An antibody Fv against a Vibrio helix-turn-helix protein

The starting design is an antibody Fv that sits on a helix-turn-helix domain-containing protein from the Vibrio harveyi group, holding it with two heavy-chain loops and two light-chain loops. All structures and changes in binding here are computed rather than measured. Residues are numbered sequentially along each chain, not by an antibody scheme.

Target: MGVDTAIRMGMAKEKLSSSDMAGRCGVVRSTVSRWVNGKTTPSQEQQKEMAEIFRVKYNSFGGVSIRKSKPTYLD

Starting design: VH: EVQLLESGGGLVQPGGSLRLSCAASGFTVSKYFMTWVRQAPGKGLEWVSSIKRGSGRTYYADSVKGRFTISRDNSKNTLYLQMNSLRAEDTAVYYCAKPRTKSYADLALGLWGRGTLVTVSS VL: DIQMTQSPSSLSASVGDRVTITCRASQSVRSYLNWYQQKPGKAPKLLIYAASSLQSGVPSRFSGSGSGTDFTLTISSLQPEDFATYYCQQDLPIPSTFGQGTKLEIK

Co-folded model of the target and the binder:
């Protein structure tokens, strides 16, 4: 599953508009439009943030497999 | 055990500068979306600035953009707010605040410091 | 920016009263709405997050409801320690915005 499809599905699941996503992610609306249409790809950090917003595991977002209940990034 | 303590407030003339510090204990600052909120005397709460975990992308209210800089020092577990070109309307108690969780699903501010007063007056 | 408007700006009530405070957003914030309590000289304290979820350690007499643009904070039986100023906050888009506050005073 591509990252653009994962974003569209997450937004539909959470009933978030492109404007809502732009505001939550701290980007302009056109950036979200490019993500959902596959024109650009959000950074790995942005993908992790969106997985959290969508309440899904990052390891299933865009096909990247990182499945942990406690993140490996340090305190 | 989990605490935030602001310092660095004081009296400063218009056009001056101050750096506020927020020392954190009981948790790691870099793991959270950290926020500064201010409150002018007798007024309501105003969001000022935030910094993302990880990349440390920063966000500013329009009223402070270009004048204030949020940062953190991970080795000292401390959040900072550098305030330049201060104006009378920047007079407020400044709070640092931590969200309830690390998750971006929930940015509600669960822990607040005691605040530090900044007075900008001739 | 999303403007948050609280109503009323102040009210007087007696211990034991049921109190409601409302918050209206200028556009939908879904359920990204939080409530805070602030006493004079103190930092704000989180009461309710996600419109209706009670923060740990907050008495069950506090409850929140609403979604979209219209939200309510309810105190079911007012206690002496509840006299304070209450703020709503949206945290859907950045910048986050607060309501202007509602001061709850003893009658």

The light chain covers the target from Lys15 to Arg24. Light Arg30 pairs with target Asp20, light Pro93 and Ile94 meet target Gly23, and light Tyr32, Asp91 and Leu92 gather around target Arg24. Heavy CDR-H3 reaches the same arginine through Tyr104, Ala105 and Leu107. In CDR-H2, heavy Tyr59 lies on target Gly26, while heavy Lys52, Arg53 and Ser55 meet Glu49, Glu52 and Glu45, respectively, along an acidic target helix.

The first mutant combines light R30K and Q55E. Arg30, in CDR-L1, forms a salt bridge with target Asp20 and a hydrogen bond to the backbone of target Lys15, while Gln55, in CDR-L2, has no lasting contact. Taken together, the swaps appear to favor predicted binding, and both are carried forward. Lys30 keeps the salt bridge and trades the hydrogen bond for packing against target Lys15 and Leu16. Glu55 stays out of contact, so lysine is the more plausible contributor, though this mutant cannot separate them.

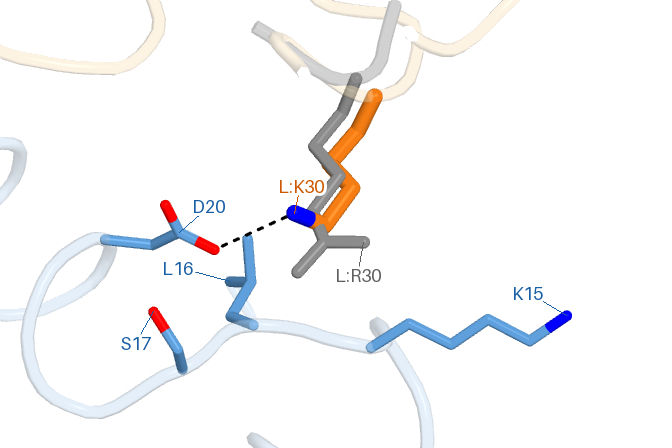
Light R30K beside target Lys15, Leu16, Ser17 and Asp20, with the old side chain gray, the new one orange and target residues blue. Here and below, any dashes link polar atoms that lie close in one sampled model; only those that persist from model to model count as bonds in the text.

Light K30D replaces that same lysine, which lies along target Lys15 and Leu16 and pairs with Asp20. Adding it to the binder is expected to make binding far weaker, so Lys30 stays. No reliable pose emerges, but the likely trouble is that a salt bridge gives way to two neighboring negative charges.

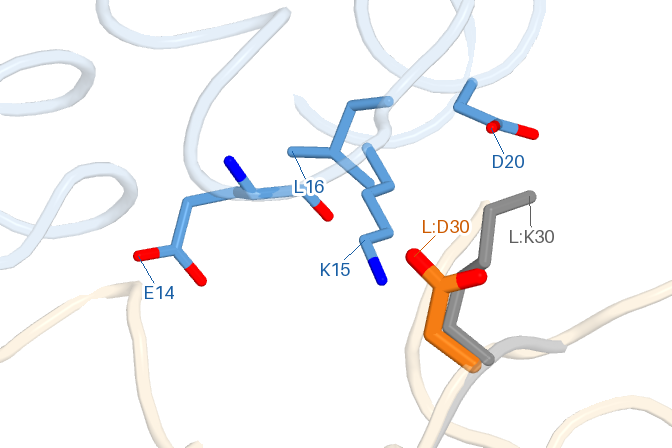
Light K30D, laid onto the earlier design's pose, with target Glu14, Lys15, Leu16 and Asp20.

Heavy R53S and S55G change CDR-H2, where Arg53 pairs with target Glu52 and Ser55 hydrogen-bonds to target Glu45 through both backbone and side chain. My reading of the prediction is that the pair greatly weakens binding, and it is dropped. The complex cannot be placed with confidence. Removing both a charge and a hydroxyl probably loosens the hold on the acidic helix, in unknown proportions.

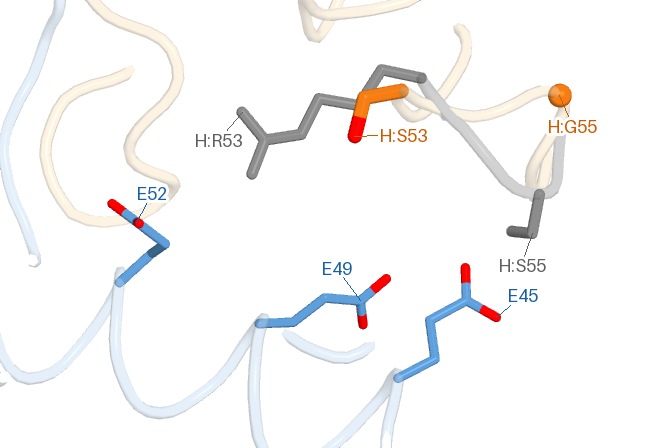
Heavy R53S and S55G with target Glu45, Glu49 and Glu52.

Heavy Y104D alters a CDR-H3 tyrosine that rests against target Glu49, Glu52 and Ile53, its backbone bonding to target Arg24 and Glu52. With this swap, the Fv is predicted to bind much more poorly than the best design so far. There is no dependable structure to inspect, but I suspect aspartate both gives up the ring's packing surface and brings an unwelcome charge between two glutamates.

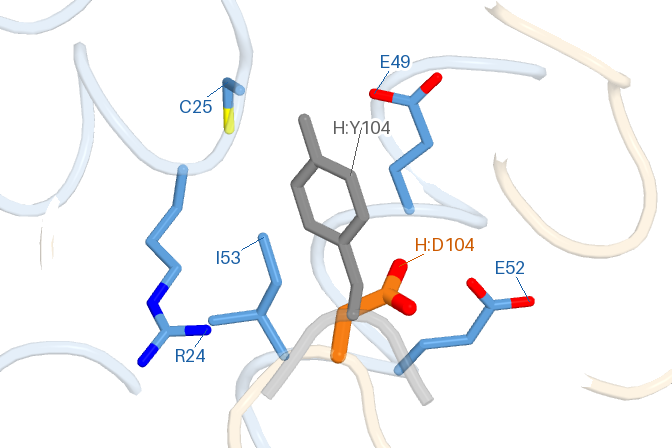
Heavy Y104D with target Arg24, Cys25, Glu49, Glu52 and Ile53.

Light D91M changes the CDR-L3 aspartate that holds target Arg24 by a salt bridge and a backbone hydrogen bond. As a result, a great deal of predicted affinity is lost, and Asp91 stays. The mutant finds no convincing pose. Methionine presumably cannot offer the charge compensation that an enclosed arginine needs.

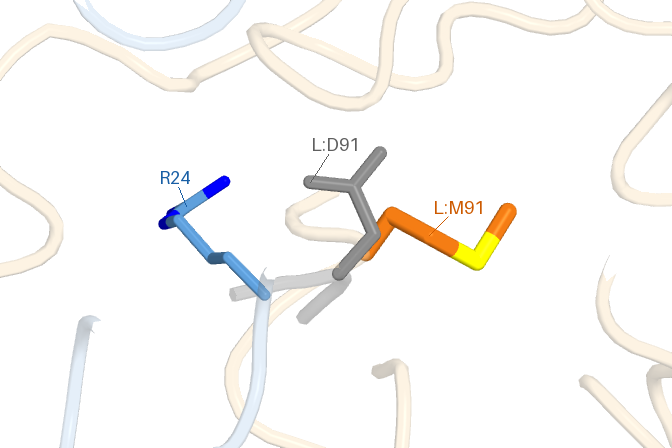
Light D91M with target Arg24.

Heavy K52Y replaces the CDR-H2 lysine that lies against target Glu49 and forms a salt bridge with it. The computed outcome for engagement of the target is a large loss, so the lysine is retained. The binding geometry is left uncertain, though a bulky, neutral ring seems a poor substitute for a flexible cation beside a glutamate.

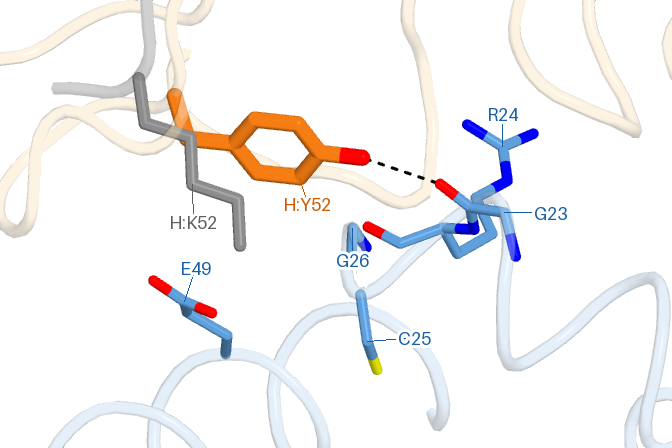
Heavy K52Y with target Gly23, Arg24, Cys25, Gly26 and Glu49.

Light D91E lengthens the acidic partner of target Arg24 by one methylene. Taken on its own, it appears to strongly disfavor binding in the model, and it is set aside. Again no trustworthy pose results. Since glutamate fails along with methionine, charge alone seems insufficient, and the site probably needs aspartate's short reach.

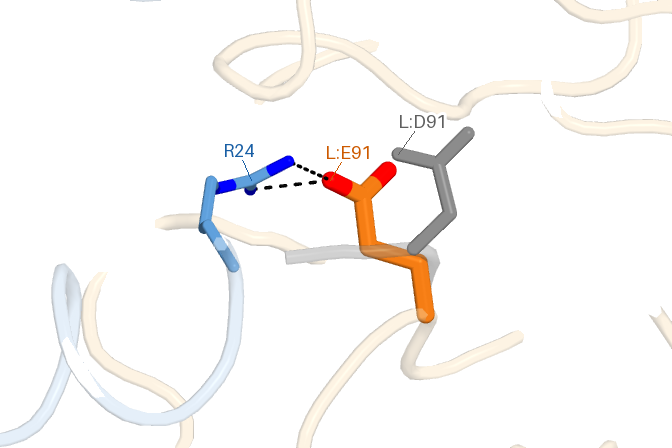
Light D91E with target Arg24.

Heavy K102E reverses the charge of a CDR-H3 residue that only grazes target Glu52. Adding it should make binding tighter, by the prediction, and it joins the best design so far. Glu102 is just as marginal a contact, while heavy Tyr59 gains a hydrogen bond to the backbone of target Gly26. The local contacts do not explain the gain, which may be indirect.

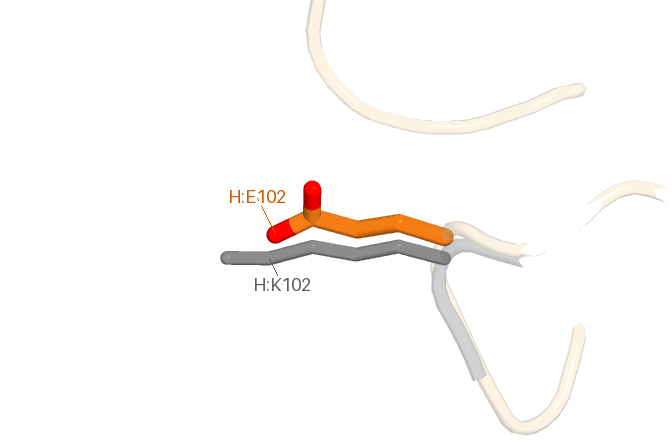
Heavy K102E, with no target residue close enough to be drawn.

Light P93I changes the CDR-L3 proline resting on target Gly23. My guess from the modelling is that it strengthens binding, and it is carried forward. Ile93 packs against target Asp20 as well as Gly23, and light Leu92 recovers the backbone hydrogen bond to target Arg24 that it had at the start. Glycine leaves the helix surface open, and a branched side chain may cover it more fully.

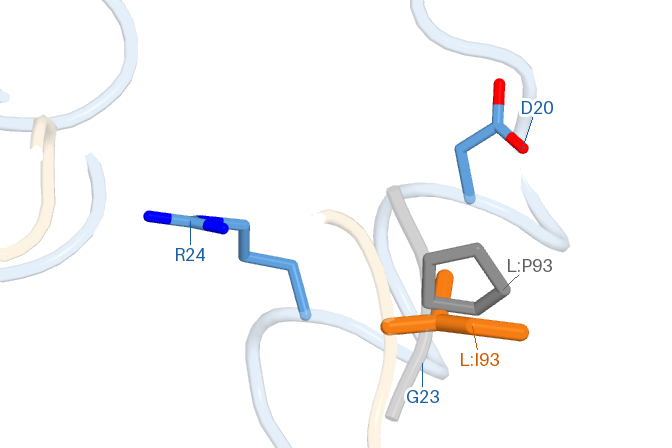
Light P93I with target Asp20, Gly23 and Arg24.

Light P95Q replaces another proline in that loop, one with no persistent target contact. The resulting Fv is predicted to be a better binder than the best design so far, and takes its place. Gln95 does not engage the target either, but light Ile94 now packs against target Arg24, while light Ile93 lets go of target Asp20. Releasing the proline's backbone constraint may let the loop settle around the arginine.

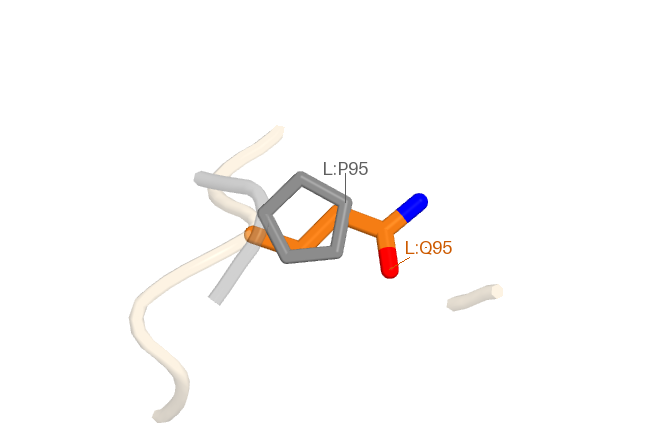
Light P95Q, with no target residue near enough to show.

Heavy P99A and R100N change two CDR-H3 residues, neither in steady contact with the target. As a result, predicted affinity is neither appreciably gained nor lost, and the pair is not kept. Ala99 and Asn100 also stay off the target, which probably explains the indifference.

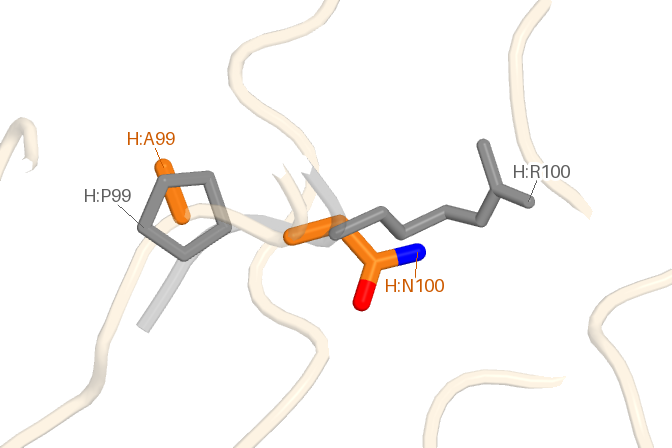
Heavy P99A and R100N, with no target residue within drawing range.

Light Y32S and L92W come as a pair. Tyr32 lies against target Arg24, while Leu92 touches target Asp20 and bonds to Arg24 through its backbone. The modelled outcome for engagement is a large loss, and both are discarded. Trp92 keeps the backbone bond and spreads over target Leu16, Asp20 and Arg24, but Ser32 scarcely reaches the arginine. Heavy Tyr104 loses its bond to Arg24, heavy Leu107 loses its packing there, and light Lys30 trades packing on target Lys15 for a bond to its backbone. The enclosure around Arg24 seems disrupted, whether by the missing ring, the added bulk or both.

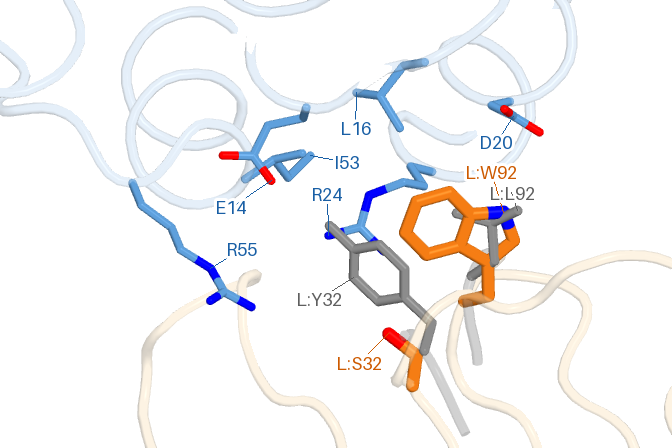
Light L92W and Y32S with target Glu14, Leu16, Asp20, Arg24, Ile53 and Arg55.

Heavy S103I is combined with light L92D. Ser103, in CDR-H3, only brushes target Glu52, whereas Leu92 contacts target Asp20 and Arg24. Taken together, the swaps appear to disfavor predicted binding sharply, and neither is kept. No clear pose is available. I suspect repulsion between the new aspartate and target Asp20, though the isoleucine may also disturb its own loop.

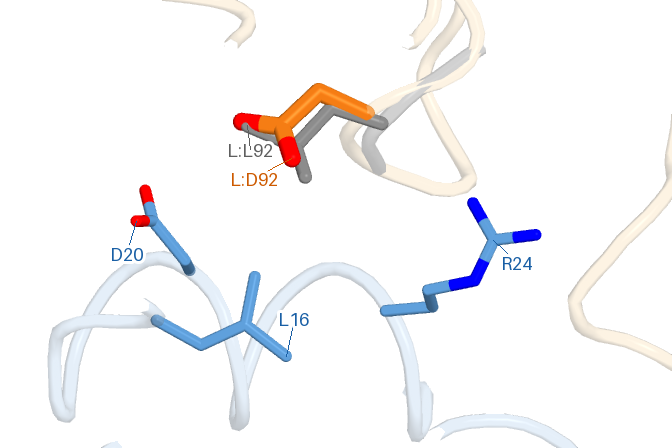
Light L92D, laid onto the earlier design's pose, with target Leu16, Asp20 and Arg24.

Heavy R53I and A105G replace the arginine paired with target Glu52 and an alanine that now lightly touches target Arg24, Glu52, Ile53 and Arg55. Adding them is expected to make binding weaker, so the best design so far stands. Heavy Ile53 merely skims target Glu45, Gly105 makes only faint contacts, and heavy Lys52 stops packing against target Glu49. The missing salt bridge is a likely cause, although glycine could also loosen CDR-H3.

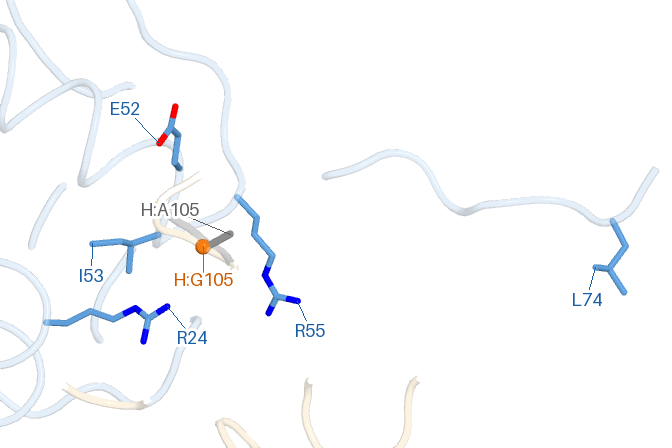
Heavy A105G with target Arg24, Glu52, Ile53, Arg55 and Leu74.

Heavy R53Q and L107G change that same partner of target Glu52, along with the leucine lying against target Arg24. My reading is that they greatly weaken predicted binding, and they are dropped. Neither new residue holds a contact. Heavy Ala105 gains a backbone bond to Arg24, but heavy Lys52, Tyr59 and Tyr104 lose hydrogen bonds to target Cys25, Gly26 and Arg24, respectively. Weakening two patches at once probably shifts how the heavy chain sits.

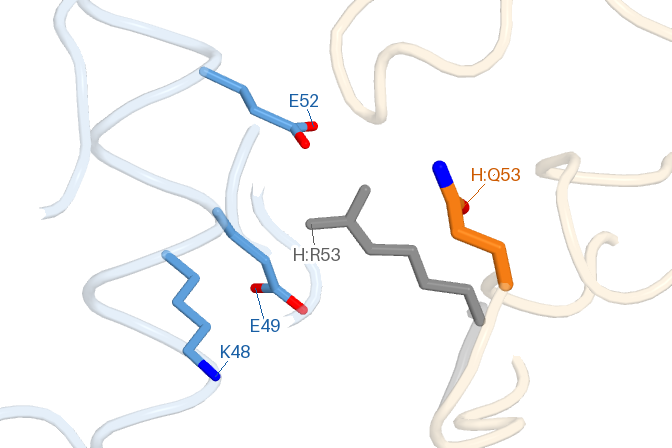
Heavy R53Q with target Lys48, Glu49 and Glu52.

Heavy S55H and R57Q lie in CDR-H2, where Ser55 bonds to target Glu45 and Arg57 grazes target Gly26, Val27 and Gln46. This mutant is predicted to bind about on par with the best design so far, and is not adopted. His55 keeps only the backbone bond to Glu45, and Gln57 has no lasting contact. The serine hydroxyl therefore looks dispensable, at least in this pairing.

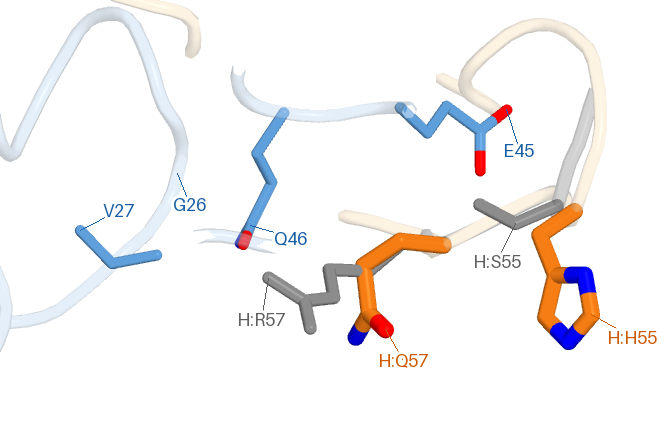
Heavy S55H and R57Q with target Gly26, Val27, Glu45 and Gln46.

Light E55Q restores the original glutamine in CDR-L2, where the glutamate has no stable contact. As a result, computed affinity is essentially neither gained nor lost, and Glu55 stays. Gln55 is likewise off the interface. Although the background has changed, this supports light R30K as the source of the first mutant's gain.

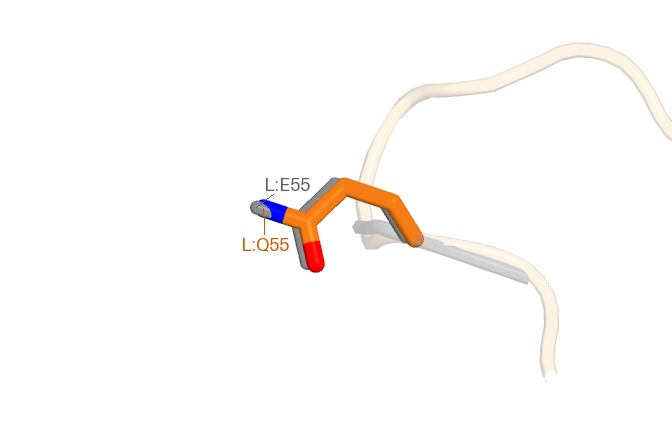
Light E55Q, with no target residue close enough to appear.

The best design overall carries light R30K, Q55E, P93I and P95Q with heavy K102E. It is predicted to bind far better than the starting design, and its interface is modelled with confidence.

Final design: VH: EVQLLESGGGLVQPGGSLRLSCAASGFTVSKYFMTWVRQAPGKGLEWVSSIKRGSGRTYYADSVKGRFTISRDNSKNTLYLQMNSLRAEDTAVYYCAKPRTESYADLALGLWGRGTLVTVSS VL: DIQMTQSPSSLSASVGDRVTITCRASQSVKSYLNWYQQKPGKAPKLLIYAASSLESGVPSRFSGSGSGTDFTLTISSLQPEDFATYYCQQDLIIQSTFGQGTKLEIK

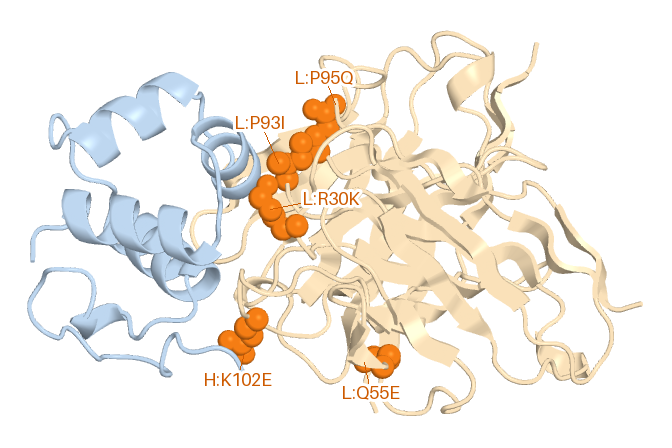
The whole final complex, with the target pale blue, the binder pale orange and side chains that differ from the start as orange spheres.

The predictions favor a binder that closely surrounds target Arg24, with an aromatic ring at light 32, aspartate at light 91, leucines at light 92 and heavy 107, and isoleucine at light 94. Light Asp91 retains its backbone bond but not a steady salt bridge in the final model, so its fit may matter as much as its charge. Nearby, they favor lysine at light 30 for target Asp20, isoleucine at light 93 over target Gly23, and glutamine over proline at light 95.

On the target's acidic helix, they favor positive side chains at heavy 52 and 53, though the latter is only tested in paired swaps, and tyrosine at heavy 104, which links that helix to the Arg24 site. Glutamate at heavy 102 is favored at the fringe, for no evident reason. The changes to avoid are placing acids directly against the target's acids, removing salt bridges, and resizing the side chains around Arg24, where even one extra methylene is predicted to be costly.